Side-chain replacements in a minibinder against a TonB C-terminal domain-containing protein

Target, a TonB C-terminal domain-containing protein from Bacteroidota: MKTNFFVIAGMLFFSAFAKAQTHYDYRQDSLQFKMYTRLYIGEKLEVDSLTVKKIFCDFCSEKQMDVLQQEAMRQSMLERYNPKYRKPGEHRLALVVRFSKKDFKNLNEQNE

Starting minibinder, 90 residues: SKEEKVKEKLKKMFEEVRELGEEISDEIIEKYGEILAKALINVPPSKVPDFLKKQGVEFPEDIRPLIIQIIEAAPDPELREKFVKKLLSQ

A model of the two together, with the target as the first chain:
Amino acid sequence: MKTNFFVIAGMLFFSAFAKAQTHYDYRQDSLQFKMYTRLYIGEKLEVDSLTVKKIFCDFCSEKQMDVLQQEAMRQSMLERYNPKYRKPGEHRLALVVRFSKKDFKNLNEQNE
Amino acid sequence: SKEEKVKEKLKKMFEEVRELGEEISDEIIEKYGEILAKALINVPPSKVPDFLKKQGVEFPEDIRPLIIQIIEAAPDPELREKFVKKLLSQ
Repeated sequence: MKTNFFVIAGMLFFSAFAKAQTHYDYRQDSLQFKMYTRLYIGEKLEVDSLTVKKIFCDFCSEKQMDVLQQEAMRQSMLERYNPKYRKPGEHRLALVVRFSKKDFKNLNEQNE
Repeated sequence: SKEEKVKEKLKKMFEEVRELGEEISDEIIEKYGEILAKALINVPPSKVPDFLKKQGVEFPEDIRPLIIQIIEAAPDPELREKFVKKLLSQ
């Protein structure tokens, strides 16, 4: 049985008082984003192109969406080293990134 | 109703996840569409964590990140308002 006592980063005494909990996938202090990209590998096993197919965030500003797009591109480019993508063709990637709510909201400073 | 409209938009969003290659059943889409629409429309932001705890939900792996995004946004009034506004504008 795996128990994750750390649901809020940086709050050690909260962790000391928490009872044993099931494994959490959600957090009160952060947001999780699901992103889908298409990585196109050419005949020479190089990246021909990379497109962001979908980023799910209906509350994102333009600035926040731009950051997520950059992260989706970055993570997808890292996947070019994954042996399962070392063949020509379209590879469909599903990605997850997490930001603290504070950092995510602070991305809007220039838009306000 | 506004809750029913939001439920249908959430179900379409989960169906889009299925079209992107994830495997989810219609039963799961209906269930979480209903639960999350209630959390977004009929549950005050401060009460959302307690509401979700009472539901006793286990999150399906393939849509878990998207469900988690919604339940992490719903208790935040600013994020909830933006989310609901965007869903209803579609």

The site spans several target strands and their adjoining loops. Binder helix 1 lies against target Y36, K53, K54 and F56. Helix 4 runs past target Q32, K34 and V96, and helix 5 meets target D58, F59 and K105.

All structures and binding changes here are computed predictions, not laboratory measurements. Each variant is built on the best design so far and compared with it.

1. P65D replaces a helix 4 proline resting on target K34 and V96. In essence, it boosts predicted binding, and it is carried forward. The aspartate keeps both contacts, forms a salt bridge with target K34 and hydrogen-bonds through its backbone to target Q32. Both the negative charge and the backbone NH, which proline lacks, may contribute.

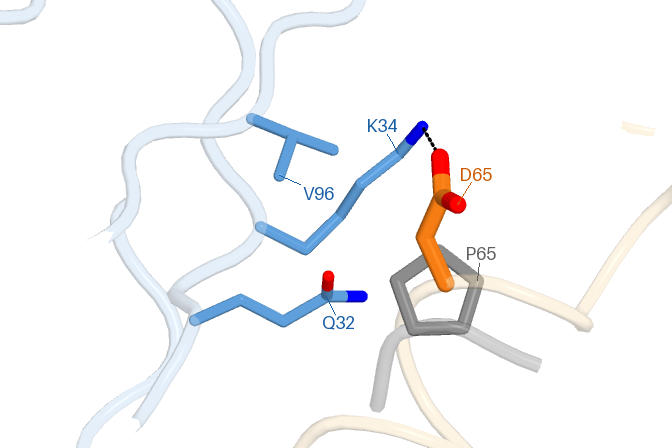
P65D with target Q32, K34 and V96, showing the old side chain in gray, the new in orange and target residues in blue. Only one of the repeated predictions is pictured each time, with dashes for its possible hydrogen bonds; the text goes by what most predictions agree on, which may be fewer bonds.

2. I68A shortens a helix 4 side chain lying against target Q32. With it, the predicted verdict is weaker binding. Alanine touches target Y24 and Q32, while binder Q69 shifts a hydrogen bond from the target's K34 backbone to that of Q32. The larger isoleucine may seat the helix better.

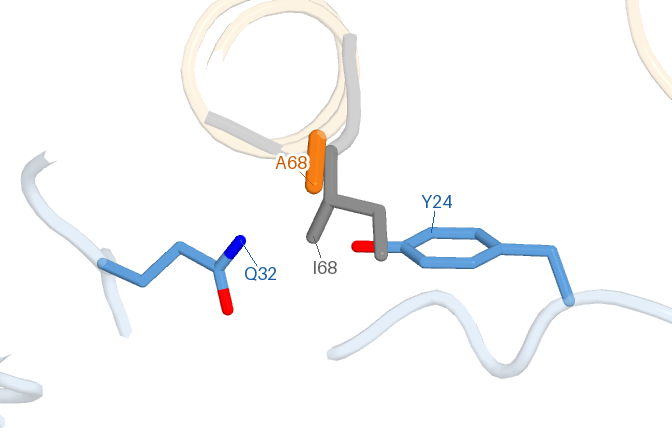
I68A with target Y24 and Q32.

3. V57I changes a loop residue with no steady target contact, and A73P a helix 4 residue grazing target L31 and F59. The modelled outcome is a less stable complex. Isoleucine brushes target T22 and proline rests on target L31. Proline may strain the helix, though its effect is not isolated.

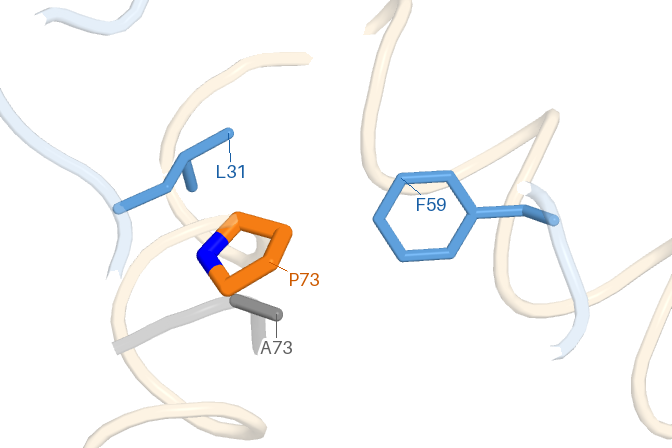
A73P with target L31 and F59.

4. K86I replaces a helix 5 lysine lying against target D58. Predicted binding stays put, so the lysine is retained. Isoleucine contacts target D58 and F59, and the tie suggests that positive charge is dispensable here.

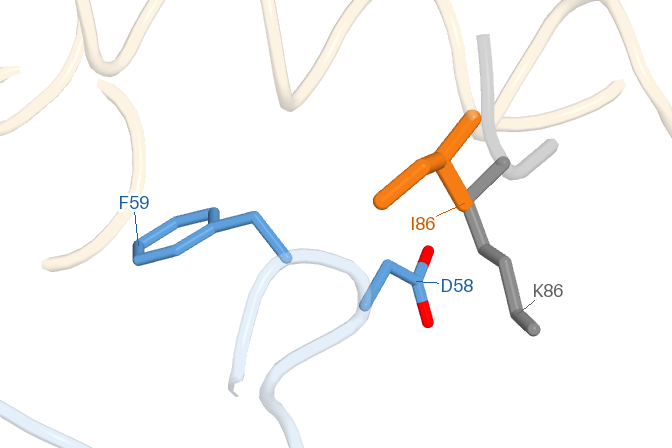
K86I with target D58 and F59.

5. L20E replaces a helix 1 leucine touching target Y36, K54 and F56, while F83V removes a helix 5 ring beside target D58. The pair appears detrimental to predicted binding. Glutamate keeps target Y36 and trades the other contacts for salt bridges with target R38 and K53; valine meets target F59. Lost packing may outweigh the new charge pairs, but either replacement could be responsible.

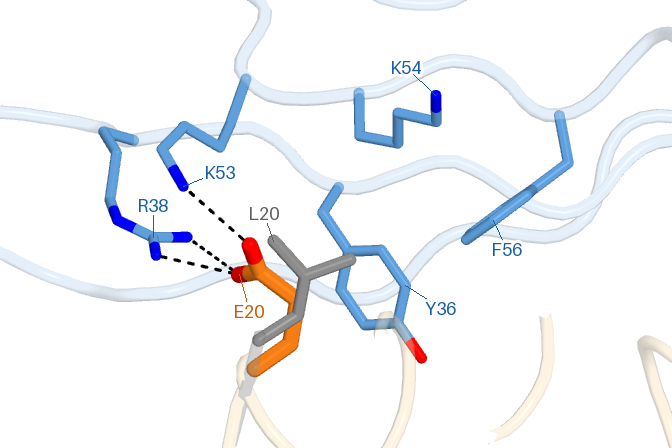
L20E with target Y36, R38, K53, K54 and F56.

6. L66K replaces a helix 4 leucine on target F56, and D76Y a loop aspartate paired with target K101 and K105. Together they sharply reduce predicted binding. The binder cannot be placed reliably, so its new contacts are unknown. Burying a charge and losing salt bridges are both plausible costs.

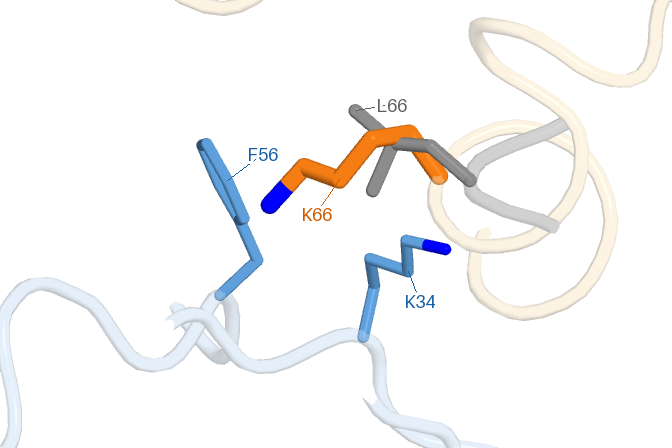
L66K with target K34 and F56, the variant overlaid on the earlier design's pose.

7. D50P alters a helix 3 residue without steady target contact. E72K reverses the charge of a helix 4 glutamate bonded to target R98 and the target's Q32 backbone. With both introduced, the predicted verdict is little change, and neither is kept. Lysine hydrogen-bonds to target S30 and leans on target L31, perhaps offsetting the lost bonds.

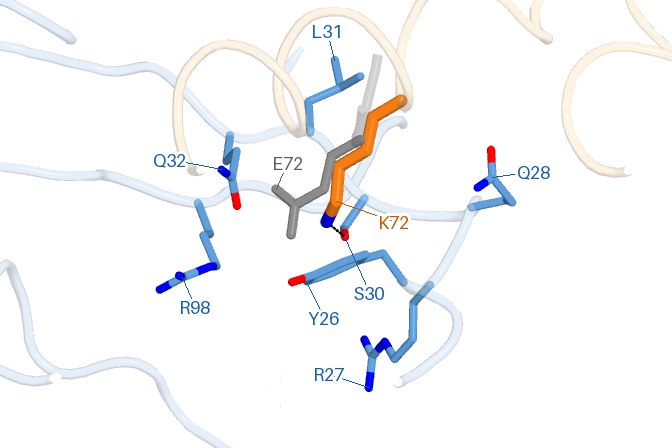
E72K with target residues including S30, L31, Q32 and R98.

8. L79F enlarges a helix 5 residue nestled among target L31, F59 and K105. The modelled outcome is a complex of similar stability, so leucine stays. The ring additionally reaches target K101 and F104, but binder D76 loses its salt bridge to that lysine, which may cancel the gain.

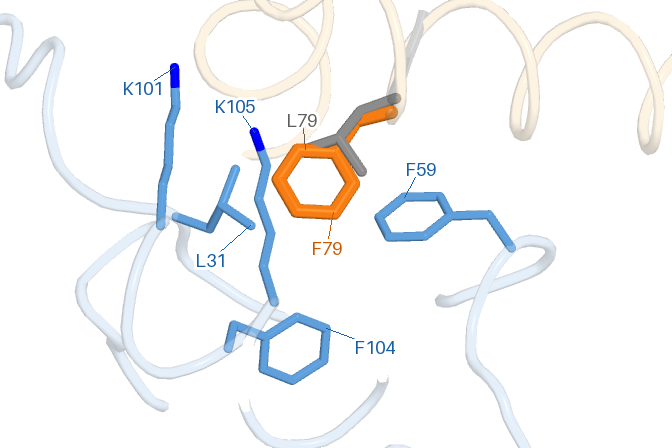
L79F with target L31, F59, K101, F104 and K105.

9. K53N changes a binder helix 3 lysine lying on target Y24, and F59D a binder loop phenylalanine grazing target H23. Predicted binding goes down steeply. Neither new residue holds a steady contact, and the binder adopts a different pose. One or both original side chains may help orient it.

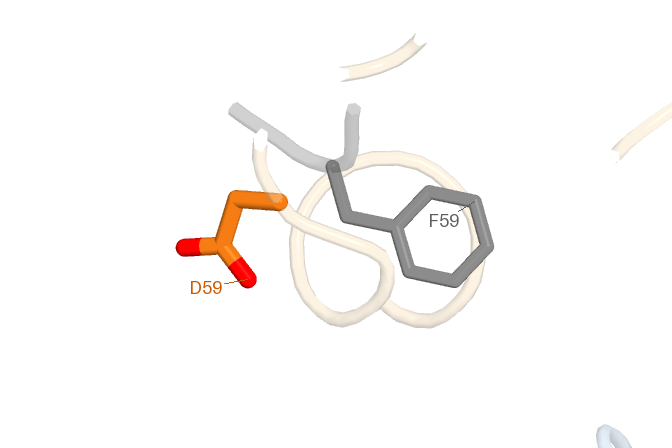
Binder F59D, with the old binder overlaid on the new pose and no target residue near enough to draw.

10. L20F puts a ring in place of the helix 1 leucine touching target Y36, K54 and F56. It appears beneficial to predicted binding and is carried forward. Phenylalanine lies against target Y36, K53 and K54. Its broad face probably suits the tyrosine and the lysines' long carbon chains.

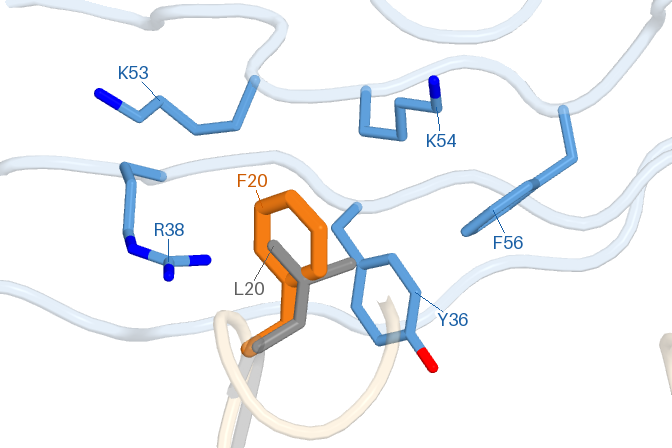
L20F with target Y36, R38, K53, K54 and F56.

11. E72Q and A73V change neighbors in helix 4. The glutamate now hydrogen-bonds to target Y24 and the target's Q32 backbone, while the alanine skims target L31 and F59. The net effect is to boost predicted binding, and both are kept. Glutamine retains the Q32 bond, touches target S30 and L31, and bonds through its backbone to target K101. Valine settles on target F59. A snugger fit is the likely reason, though the credit cannot be divided.

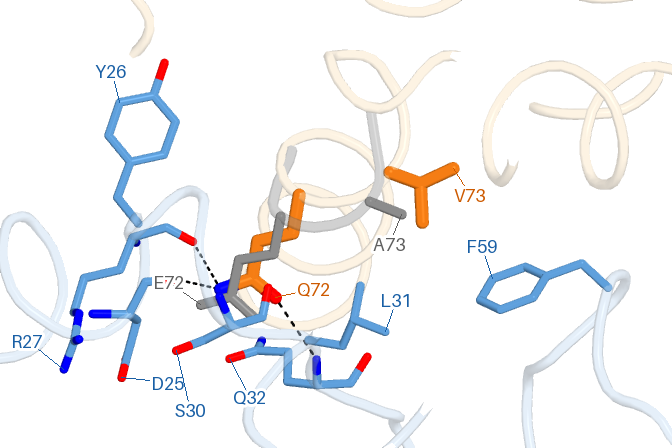
E72Q and A73V with target residues including S30, L31, Q32 and F59.

12. L87N replaces a helix 5 leucine that only just reaches target D58. With it, the verdict for predicted binding is essentially no change, and it is set aside. Asparagine hydrogen-bonds to target D58, but such a bond at the rim may offer little over one with water.

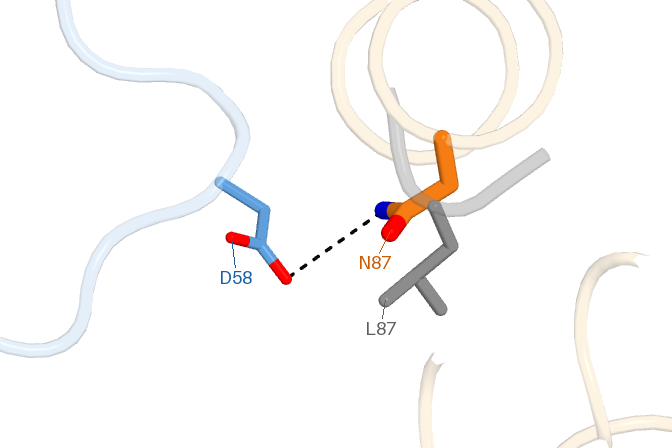
L87N with target D58.

13. I67L alters a helix 4 residue without steady target contact, and F83L the helix 5 ring against target D58 and F59. The modelled outcome is a more stable complex, and both are carried forward. Binder L67 stays off the target, L83 keeps target F59, and binder R64 and I68 gain contact with target Y24, with I68 also reaching target Y26. The pair may act by resettling helix 4.

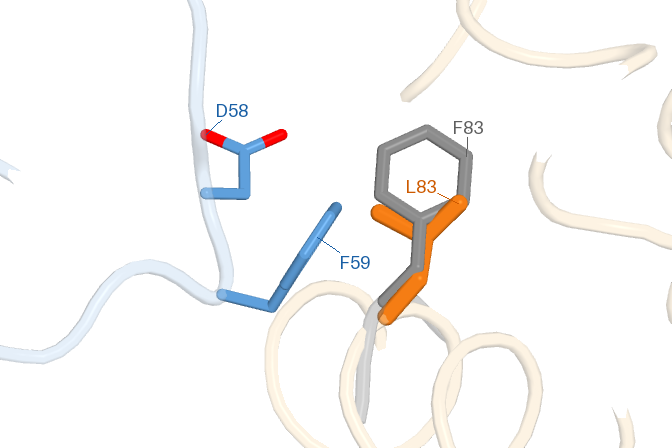
F83L with target D58 and F59.

14. F20E replaces the helix 1 ring lying on target Y36, K53 and K54. Predicted binding holds about level, and phenylalanine stays. Glutamate keeps target Y36 and forms salt bridges with target R38 and R92, apparently compensating for lost packing. This casts suspicion on F83V in variant 5, although the surrounding design differs.

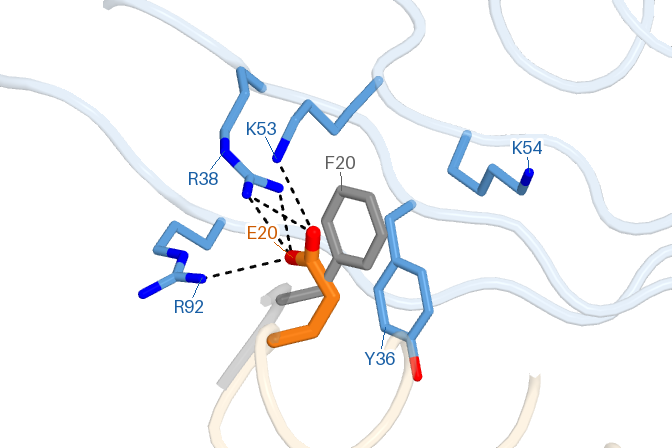
F20E with target Y36, R38, K53, K54 and R92.

15. D65M removes the helix 4 aspartate that engages target Q32, K34 and V96. It appears strongly detrimental to predicted binding. Methionine retains only target V96, and the pose shifts. Read alongside variant 1, this suggests that the aspartate's polar bonds anchor the helix in a way hydrophobic bulk cannot.

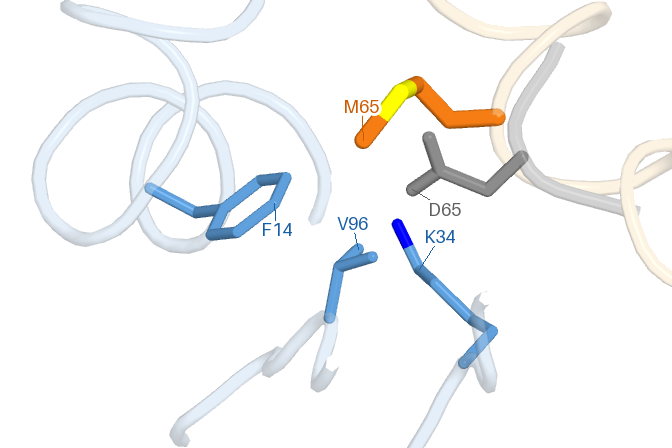
D65M with target F14, K34 and V96, the old binder overlaid on the new pose.

16. E16D shortens a helix 1 glutamate that touches target F56 and forms a salt bridge with target K54. It basically leaves predicted binding as it was and is not kept. Aspartate contacts only target F56, so the salt bridge probably contributes little.

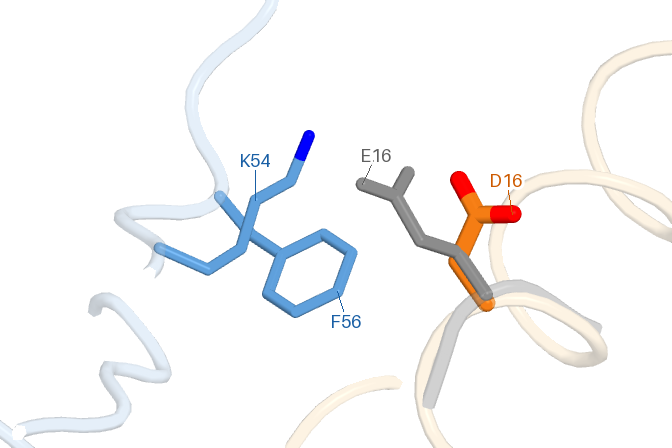
E16D with target K54 and F56.

17. R64M replaces a helix 4 arginine lying against target Y24. With it, the predicted verdict is a large impairment. Methionine scarcely reaches the tyrosine, binder F59 loses target Y24 and Y26, and binder D65 loses its backbone bond to target Q32. Arginine's flat, charged tip suits aromatic rings and may hold this whole patch together.

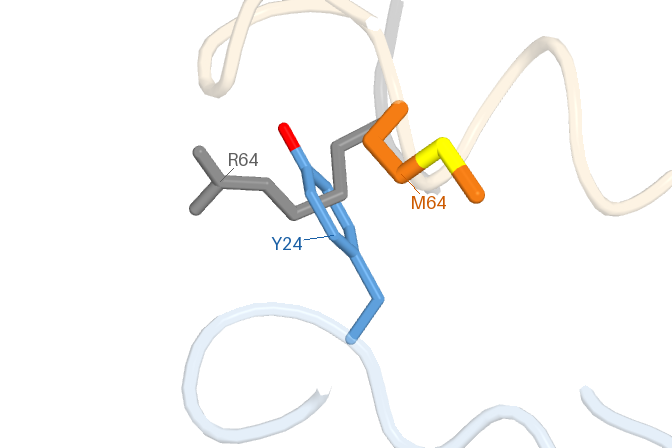
R64M with target Y24.

18. E22M replaces a loop glutamate hydrogen-bonded to target Y36, and I68Y the helix 4 isoleucine among target Y24, Y26 and Q32. The modelled outcome is a much less stable complex. Methionine merely grazes target Y36. Tyrosine bonds to the target's R27 backbone, but both it and binder R64 lose target Y24. The missing Y36 bond, crowding by the ring, or both may be responsible.

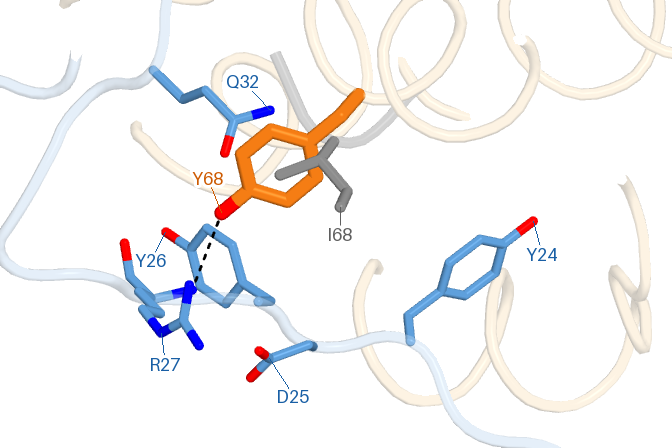
I68Y with target Y24, D25, Y26, R27 and Q32.

The best design overall is variant 13, which carries L20F, P65D, I67L, E72Q, A73V and F83L. It is predicted to bind far better than the start, with a confidently modelled interface.

Final sequence: SKEEKVKEKLKKMFEEVREFGEEISDEIIEKYGEILAKALINVPPSKVPDFLKKQGVEFPEDIRDLLIQIIQVAPDPELREKLVKKLLSQ

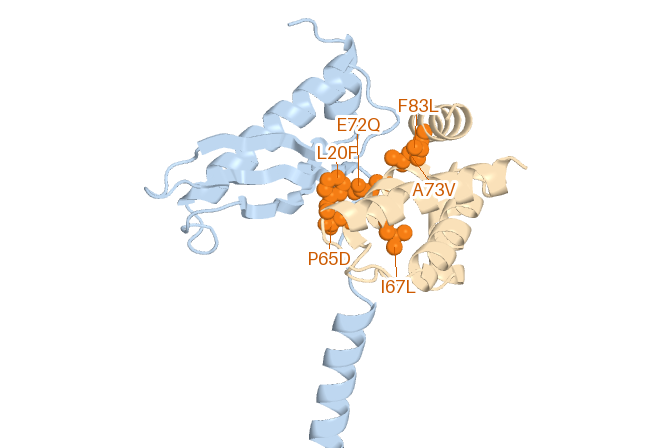
The final complex, with the target in pale blue, the binder in pale orange and side chains that differ from the start as orange spheres.

The predictions favor a binder anchored by helix 4. The clearest preferences are aspartate at 65, facing target K34, and arginine at 64, against target Y24. Isoleucine does better than alanine at 68. Glutamine at 72 with valine at 73, and leucines at 67 and 83, are favored as pairs, each placing a hydrophobic side chain on target F59. Binder position 20 takes either phenylalanine for packing or glutamate for the target's nearby arginines, while binder M13, V17 and L66 cover target F56. Positions 16, 79, 86 and 87 tolerate the replacements tried.

The predictions disfavor methionine at binder positions 64 and 65. On the weaker evidence of paired replacements, they also disfavor proline at 73, lysine at 66, tyrosine at 68, valine at 83, and removing binder E22, K53, F59 or D76. An added contact is not enough in itself: the favored designs keep the polar bonds to the target's Q32 to K34 strand and fit closely against the aromatic residues around it.